# Editing a minibinder against a tRNA synthetase anticodon-binding domain protein

The target is a methionyl/valyl/leucyl/isoleucyl-tRNA synthetase anticodon-binding domain-containing protein from Bacteria candidate phyla.

Target sequence, possibly one domain of the protein: MLIISHDVNFNELRSTLYDTKASLDKLEAIKLPTYSINNELDKWILAELHSLGTQIEQEMNKYFLDTSAKLALGFVEKLNNRFIRRSRRRFRASGMGQDKNSAFNTLFEVLQSYMKICASFAPFVSEHIYLELQKFTTQ

Starting minibinder: DDDDDDDDDDELFDAASTLFRLFAPDGSRPEIIRLLEEIFDDSDDEDAPERIIALFLLGFLGAFLRWARRFRRRRRRRR

The two are predicted to dock like this:
């Protein structure tokens, strides 16, 4: 079940996204030692992730939800069709060598940060909805 | 077109759902990395890891997009 709930209303979706962000923040507090990043694919995908975060923040500040979603979808294509596909032998190497360890830690950082980027949508969307509802009140 | 793919999709969906549950509540970095290792080690299908990760990320994005599209669709489609 990729969709969290069929009956989720706006408050429940907002709460779910905030709970996800809070869980990710707790996970960050348990930091592992810095691993070495020597592989060019690892450097590349981390740079793409940083660029995604910056672009989505700018677009969400303008409430451009469609553009933000297209950027997020485009990143999944880069992750799967380039980083993972070209790193397949690294992930499947025998034993936990330095390069295999780097590949898995990079993948973890990408997944965690991608979820944080998506979870940051909740405050903007919730605030936007609140302001729209204010237009129909006597205040 | 062919419904024989349903069993493979269920296994991929279950793996993606497990990733989501570990990231959302109290999963730890070592626990999540072990799951990722299992995903890459345990496959007759070389492309299964990409599919599981795509299902995980697109599922999370899809939940947000369904919510956002409902909001945007009302603004755009009502004239």
């Amino acid at each position: 079940m990729l969709i969290i709930s069929h009956d989720v209303n706006f408050n429940e979706l907002r709460s779910t996204l905030y709970d996800t962000k809070a869980s990710l923040d707790k996970l960050e507090a348990i930091k592992l030692p810095t691993y070495s990043i020597n592989n060019e694919l690892d450097k590349w995908i981390l740079a793409e992730l940083h660029s995604l975060g910056t672009q989505i923040e700018q677009e969400m500040n303008k409430y451009f939800l469609d553009t933000s979603a297209k950027l997020a979808l485009g990143f999944v294509e880069k992750l799967n069709n380039r980083f993972i596909r070209r790193s397949r032998r690294r992930f499947r190497a025998s034993g936990m060598g330095q390069d295999k360890n780097s590949a898995f830690n990079t993948l973890f950082e990408v997944l965690q940060s991608y979820m944080k980027i998506c979870a940051s949508f909740a405050p903007f969307v919730s605030e936007h909805i609140y302001l729209e509802l204010q237009k129909f009140t006597t205040q | 077109d062919d419904d024989d793919d349903d069993d493979d999709d269920d296994e991929l969906f279950d793996a993606a759902s497990t990733l989501f549950r570990l990231f959302a509540p109290d999963g730890s970095r070592p626990e999540i990395i072990r799951l990722l290792e299992e995903i890459f080690d345990d496959s007759d299908d070389e492309d299964a890891p990409e599919r599981i990760i795509a299902l995980f990320l697109l599922g999370f994005l899809g939940a947000f997009l369904r919510w956002a599209r409902r909001f945007r669709r009302r603004r755009r489609r009502r004239r």

All structures and binding effects described here are computed predictions, not measurements.

## Pro25Leu/Phe60Met

What happens when a binder loop proline becomes leucine and a phenylalanine in its third helix becomes methionine? The pair is predicted to be harmful. In the starting design, Pro25 makes a backbone hydrogen bond to target Ser23, and Phe60 rests against target Leu17, Met115 and Cys118. The variant has no reliable placement on the target. A looser loop or the missing ring could be responsible.

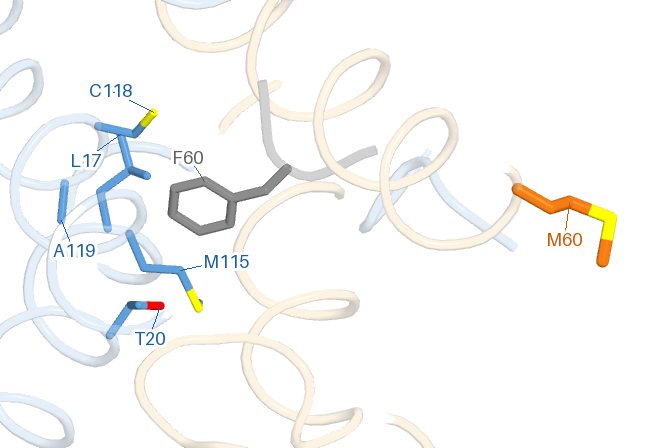
Phe60Met is overlaid on the earlier pose near target Leu17, Met115 and Cys118, with the old side chain gray, the new one orange and target residues blue. Here and below, any dashes link polar atoms that lie close in one sampled model; a bond that most other predictions lack is treated as absent in the text.

## Glu46Pro/Trp67Glu

Can the binder take a proline in the loop before its third helix, plus an acid within that helix? The result is a predicted loss, and the binding position becomes uncertain. Binder Glu46 had a backbone hydrogen bond to target Arg88, while Trp67 lay against target Phe10, Leu13 and Val125. Proline restricts the backbone and glutamate suits oily neighbors poorly, so either edit may be at fault.

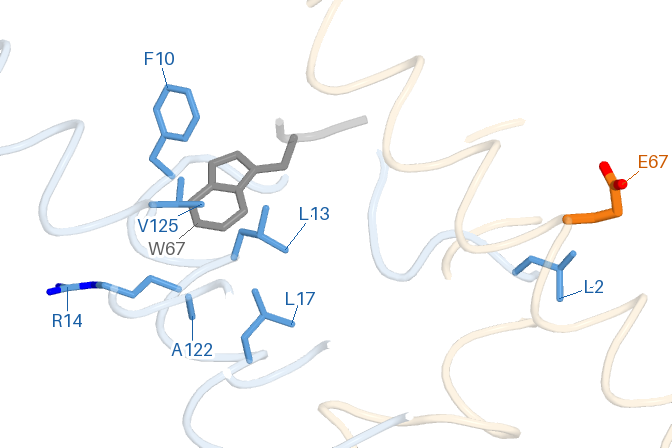
Trp67Glu is shown on the earlier pose beside target Phe10, Leu13 and Val125.

## Leu65Ser

Does a small polar residue suit position 65 in the binder's third helix? This edit is predicted to be harmful. The leucine touches only target Ala69, yet with serine the model finds no dependable arrangement. Even this modest contact seems to need a nonpolar side chain, though leucine may also support the helix itself.

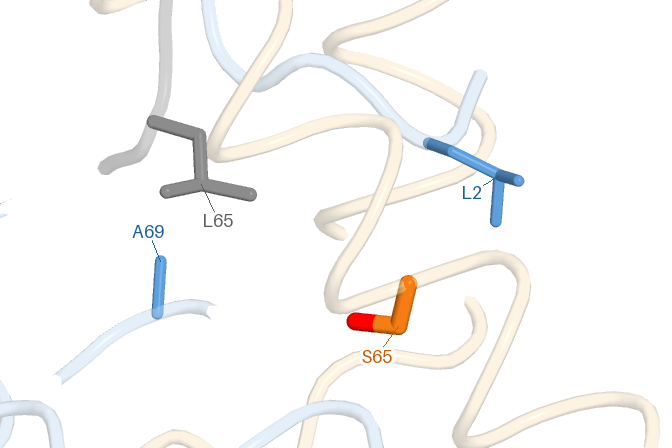
Leu65Ser is superimposed on the earlier pose near target Leu2 and Ala69.

## Glu46Pro/Phe60Glu

How does the loop proline fare alongside an acid at binder position 60? The combination is a predicted loss, with no trustworthy pose. It alters both the residue bonded to target Arg88 and the ring against target Leu17, Met115 and Cys118. Burying a charge on that nonpolar patch is probably costly, but its effect cannot be separated from the proline's.

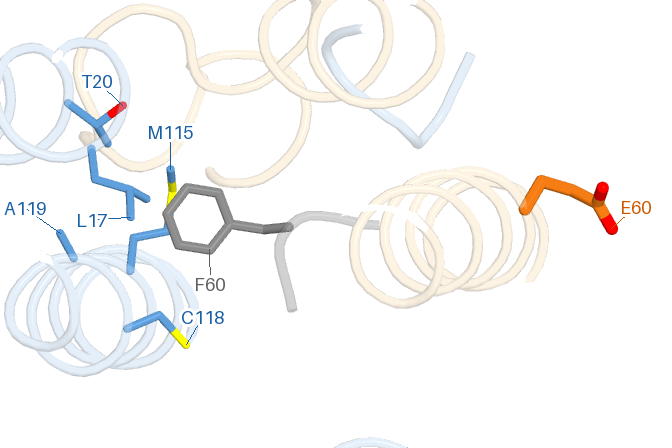
Phe60Glu is placed on the earlier pose among target Leu17, Met115 and Cys118.

## Ala24Gly/Phe64Ser

What if two binder side chains shrink, one in the loop after the first helix and one in the third helix? This brings a large predicted gain, and the variant becomes the working design.

Gly24 keeps the backbone hydrogen bond that alanine made to target Ser23. Binder Phe64 lay against target Phe121 and Val125; serine still touches Phe121 and adds a hydrogen bond to the backbone of target Cys118. Nearby, binder Ala63 now meets target Leu13, and binder Leu65 and Ala68 both reach the target's own Leu65. Removing the ring may let the helix settle closer, although the glycine could share the credit.

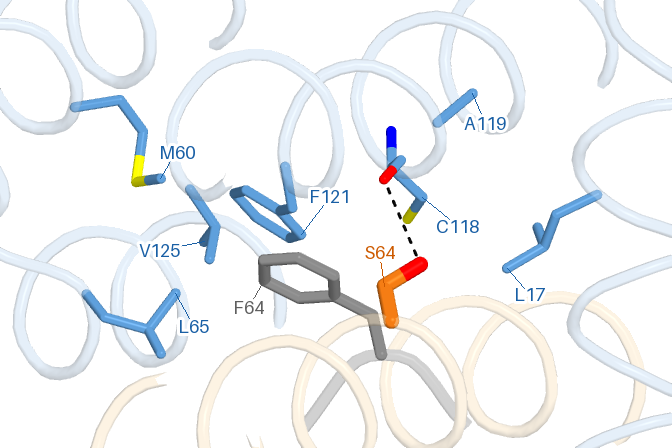
Phe64Ser is shown with target Leu65, Cys118, Phe121 and Val125.

## Asp44Glu

Does it matter if an acidic side chain in the loop after the binder's second helix grows by one carbon? It is predicted to be very harmful. Asp44 has no consistent contact with the target, yet the glutamate variant cannot be placed with confidence. The contacts do not explain this result.

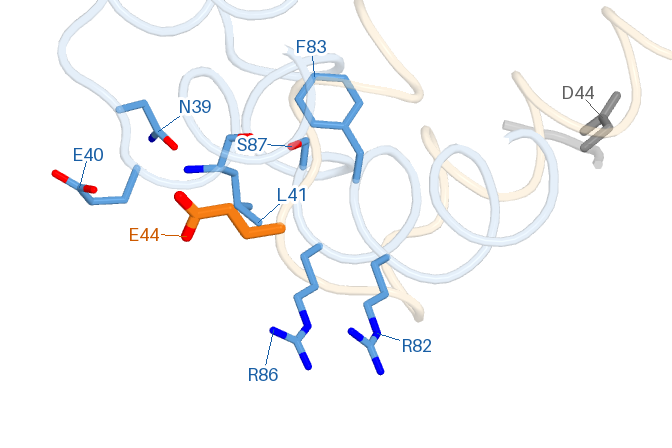
Asp44Glu is overlaid on the earlier pose near target Arg82, Phe83 and Arg86.

## Glu37Gln

Can a glutamate in the binder's second helix give way to its neutral counterpart? A large predicted loss follows, and the pose becomes unreliable. Glu37 leans on target Phe104, which the similarly sized glutamine should also be able to do. The charge may matter, but Glu37 shows no salt bridge to the target that would account for it.

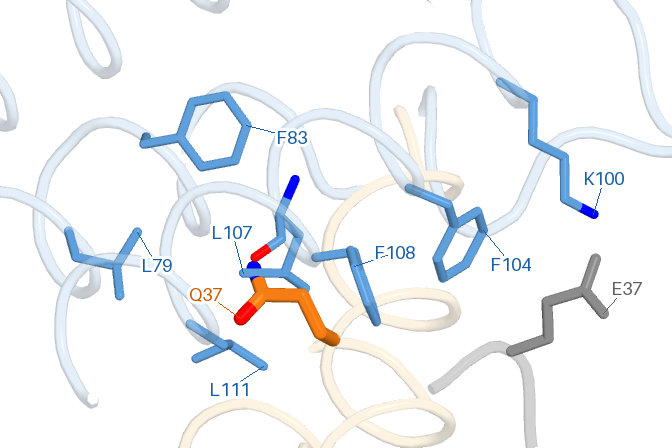
Glu37Gln is shown on the earlier pose near target Lys100, Phe104 and Leu107.

## Phe60Lys

Would lysine serve at position 60 in the binder's third helix? The edit is predicted to be very harmful. In the working design, the ring sits among target Thr16, Leu17, Thr20, Met115 and Cys118, and with lysine no convincing complex emerges. These uncharged neighbors probably favor a broad nonpolar surface over a flexible chain with a charged tip.

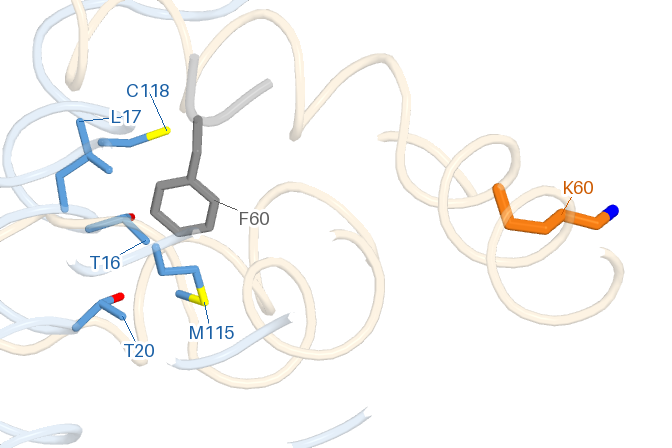
Phe60Lys is superimposed on the earlier pose among target Thr16, Leu17, Thr20, Met115 and Cys118.

## Phe20His

What about a more polar ring in the binder's first helix? Histidine is predicted to be harmless, with no clear gain, and is not carried forward. It touches target Thr16 just as Phe20 does. Threonine is itself partly polar, which may be why either ring serves.

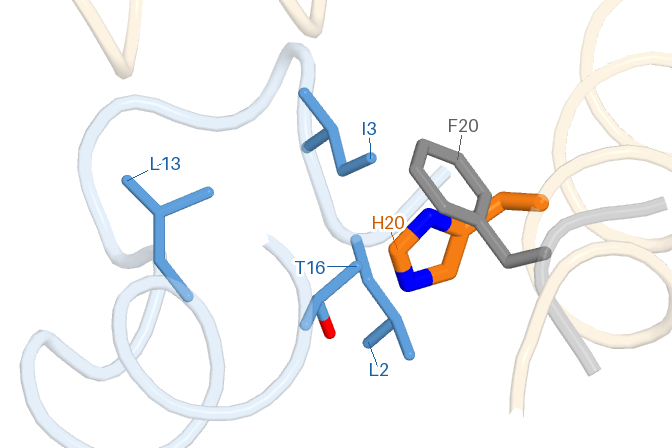
Phe20His is shown near target Leu13 and Thr16.

## Glu37Trp

Is a bulky aromatic residue suitable at binder position 37? The outcome is a large predicted loss. Tryptophan might seem a natural partner for target Phe104, which the glutamate touches, but the variant has no well-defined pose. Since glutamine also fares badly, bulk alone is an unlikely explanation, and something particular to glutamate appears to be favored.

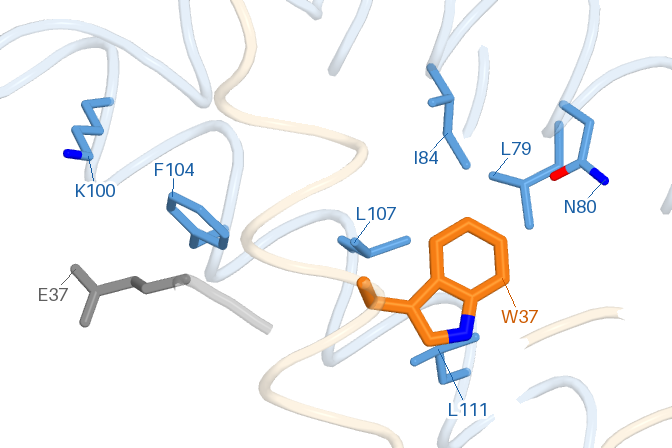
Glu37Trp is placed on the earlier pose beside target Lys100, Phe104 and Leu107.

## Glu46Pro/Phe60Lys

How does the binder respond to the loop proline and the helix lysine together? They are predicted to be very harmful, leaving its position unresolved. In the working design, Glu46 rests on target Arg88, and Phe60 covers the patch around target Met115 and Cys118. Lysine alone already causes a large predicted loss, so this variant says little about proline.

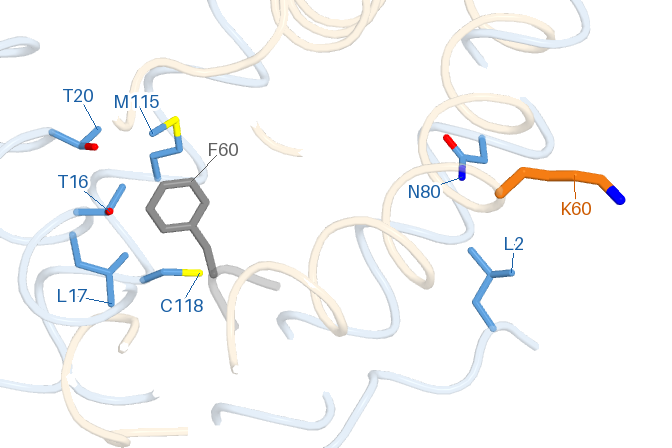
Phe60Lys from this pair is overlaid on the earlier pose near target Leu17, Met115 and Cys118.

## Phe40Tyr/Phe71Lys

Can one binder phenylalanine, in the second helix, gain a hydroxyl while another, in the third, becomes lysine? Together they give a large predicted loss, with no credible pose. Phe40 nestles among target Ile84, Phe91, Phe104 and Leu107 and makes a backbone hydrogen bond to target Arg92. Phe71 covers target Val125 and Ile129. Both edits bring polar groups to oily surfaces, a plausible cause, though neither is tested alone.

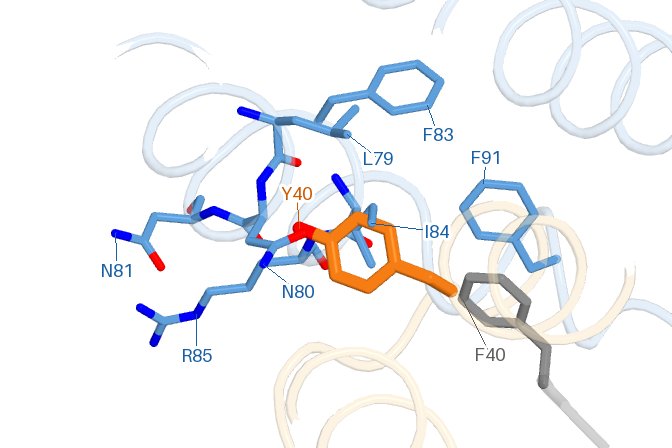
Phe40Tyr is shown on the earlier pose near target Phe83, Ile84 and Phe91.

## Arg74Gln/Arg76Phe

What comes of replacing two arginines near the binder's C-terminus, one in the third helix and one in the tail? The pair is predicted to be harmless, and the working design stays as it is. Neither position holds a lasting target contact before or after. Binder Trp67 loses touch with target Val125, apparently at little cost.

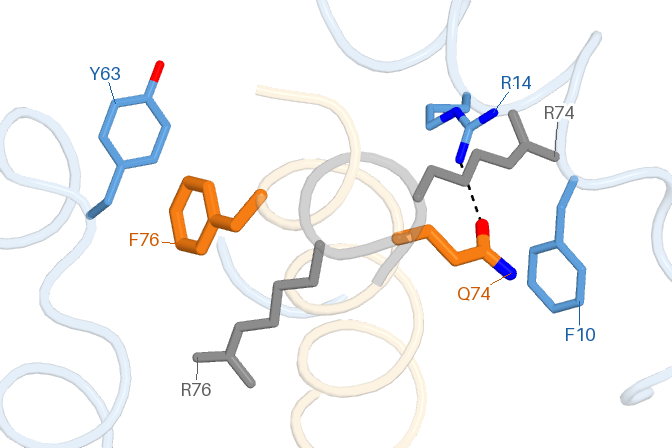
Arg74Gln/Arg76Phe is shown with target Phe10, Arg14 and Tyr63.

## Trp67Leu

How does a smaller nonpolar side chain do at position 67 in the binder's third helix? Leucine is predicted to be helpful, and it joins Gly24 and Ser64 in the working design. The tryptophan reached target Phe10, Arg14 and Val125, whereas leucine sits against target Ala122. A compact, oily side chain may fit this helical surface more comfortably, so a wider reach need not mean a better fit.

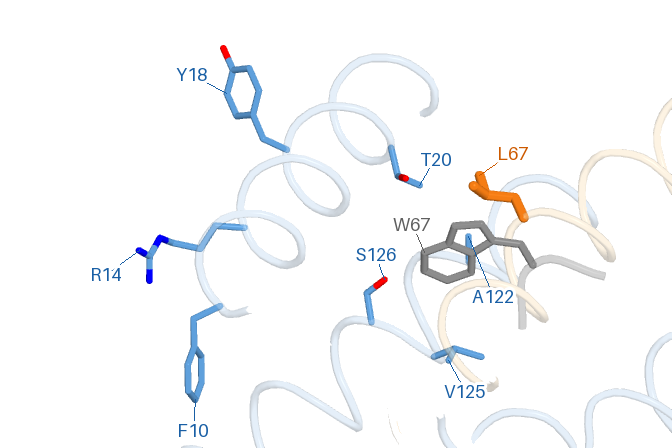
Trp67Leu is shown with target Phe10, Arg14, Ala122 and Val125.

## Phe60Lys with Leu67 in place

Does the updated working design accept lysine at position 60? The edit is again predicted to be very harmful. Binder Phe60 now touches only target Met115 and Cys118, but replacing it still leaves the complex without a reliable arrangement. This suggests that covering these two sulfur-containing side chains is central to the ring's role.

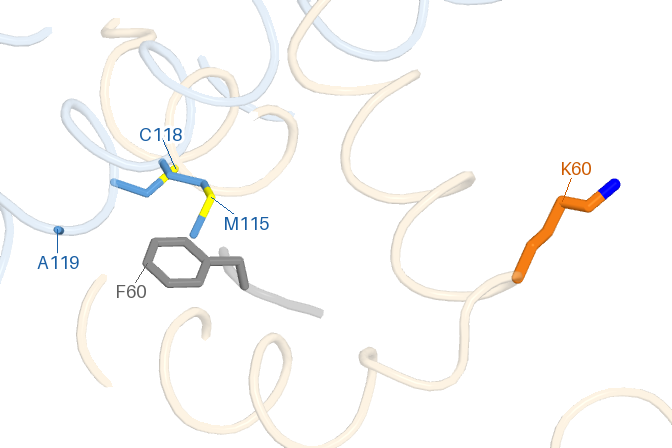
Phe60Lys is superimposed on the earlier pose beside target Met115, Cys118 and Ala119.

## Arg74Gln

What does removing one positive charge late in the binder's third helix do? It is predicted to be harmless and is not kept. Neither arginine nor glutamine engages the target consistently, which likely explains the tolerance. Binder Ser64 picks up contact with target Phe121, without a clear predicted benefit.

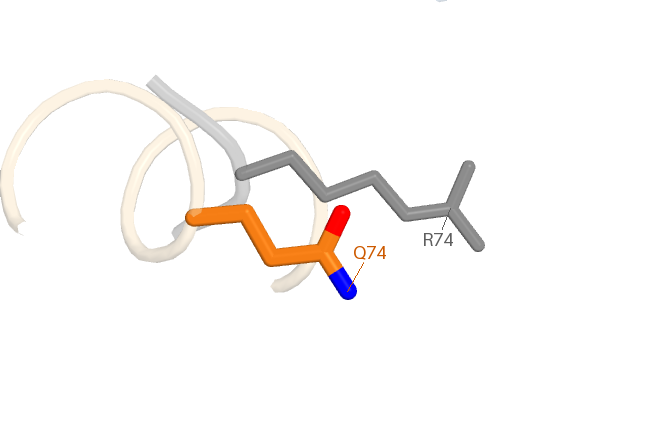
Arg74Gln is shown with the old binder laid onto the new pose and no target residue close enough to draw.

## Glu38Arg/Glu46Pro

What if a charge reversal in the binder's second helix accompanies the loop proline? The variant suffers a large predicted loss, and its placement is uncertain. Glu38 has no stable target contact, while Glu46 makes a backbone hydrogen bond to target Arg88. Proline may distort that loop, but the charge reversal could also matter, since residues without target contacts are not always free to change.

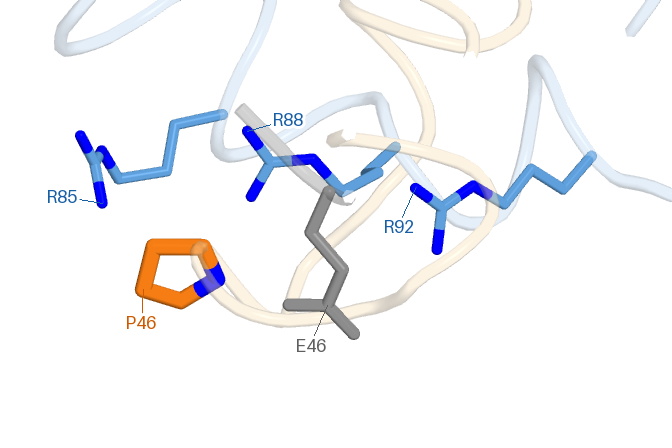
Glu46Pro is overlaid on the earlier pose near target Arg85, Arg88 and Arg92.

## Arg76Phe

Does an aromatic ring in the binder's tail make a difference? The predicted effect is neutral, and the working design is unchanged. Phenylalanine, like the arginine it replaces, finds no steady partner on the target, so its nonpolar surface seems to go unused. Neighboring binder Arg75 comes to touch target Ile129, to little effect.

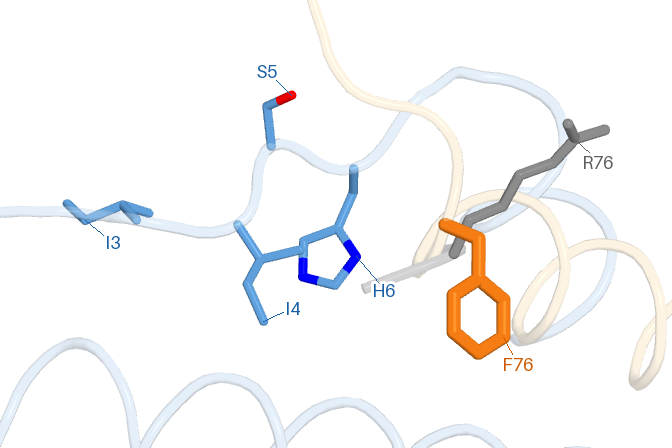
Arg76Phe is shown near target Ile3, Ile4, Ser5 and His6.

## Asp44Glu/Arg74Gln

How does the longer acid in the binder's loop fare together with glutamine in its third helix? The pair is predicted to be harmless and is not adopted. Neither position contacts the target steadily, before or after, though the pose shifts and binder Glu46 loses its backbone hydrogen bond to target Arg88. Asp44Glu alone gave a large predicted loss before Leu67 was present, so its effect may depend on the surrounding sequence or on uncertainty in the modelling.

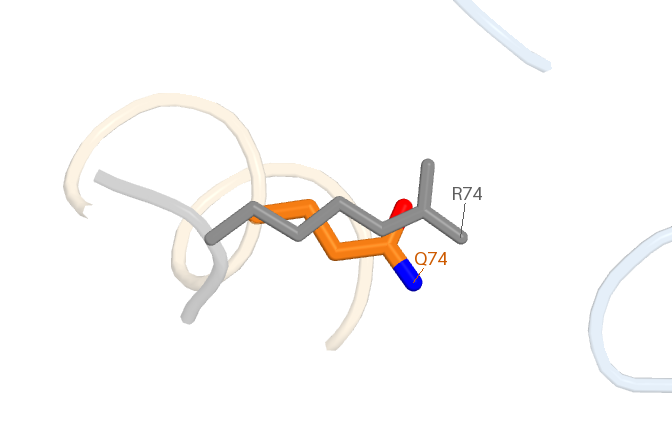
Arg74Gln from this pair is shown with the old binder laid onto the new pose and no target residue near enough to draw.

## The resulting design

The best design overall carries Ala24Gly/Phe64Ser/Trp67Leu. It shows a large predicted gain over the start, and its interface is modelled with confidence.

Final minibinder: DDDDDDDDDDELFDAASTLFRLFGPDGSRPEIIRLLEEIFDDSDDEDAPERIIALFLLGFLGASLRLARRFRRRRRRRR

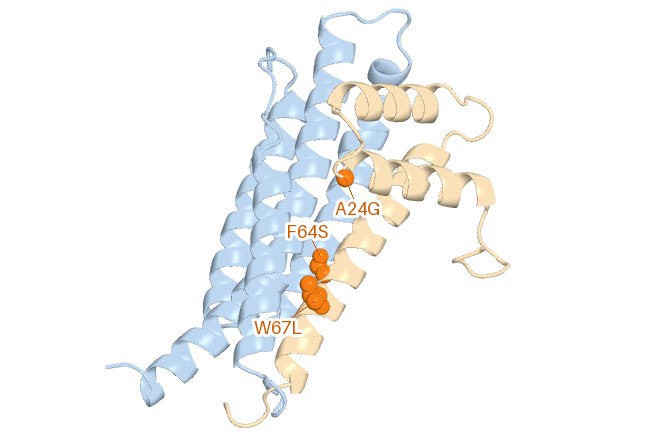
The whole final complex is shown with the target pale blue, the binder pale orange and the side chains that differ from the start as orange spheres.

## What this target wants from a binder

The predictions favor broad nonpolar coverage of the target's helices. Binder Phe23, Ile32, Ile33, Leu36 and Phe40 cover the region around target Phe104, Leu107, Phe108 and Leu111. From the third helix, binder Ile53, Phe56, Leu57, Leu58 and Leu61 extend the coverage to target Ala72, Leu73, Val76, Ile84 and Met115, and binder Phe71 meets target Val125 and Ile129. Polar links complete the interface: binder Asp47 and Glu50 form salt bridges with target Arg88, binder Arg69 pairs with target Asp66, and binder Arg29 hydrogen-bonds to target Asn105. These roles come from the modelled structure, as none of these residues is edited alone.

Single edits give firmer guidance. They favor phenylalanine over lysine at binder position 60, against target Met115 and Cys118, and leucine over serine at 65, against target Ala69. At 67 they favor leucine, facing target Ala122, over tryptophan. At 37, beside target Phe104, they favor glutamate over both glutamine and tryptophan. A small hydrogen-bonding serine at 64, beside target Cys118, also looks favorable, though it is only tested together with Gly24.

The predictions argue against placing charges on the nonpolar patches, and against assuming that a bigger ring fits better. Proline at binder position 46 is suspect, appearing only in predicted losses but never alone, and the evidence at 44 is mixed. The edits tried at 20, 74 and 76 are tolerated but bring no clear predicted gain.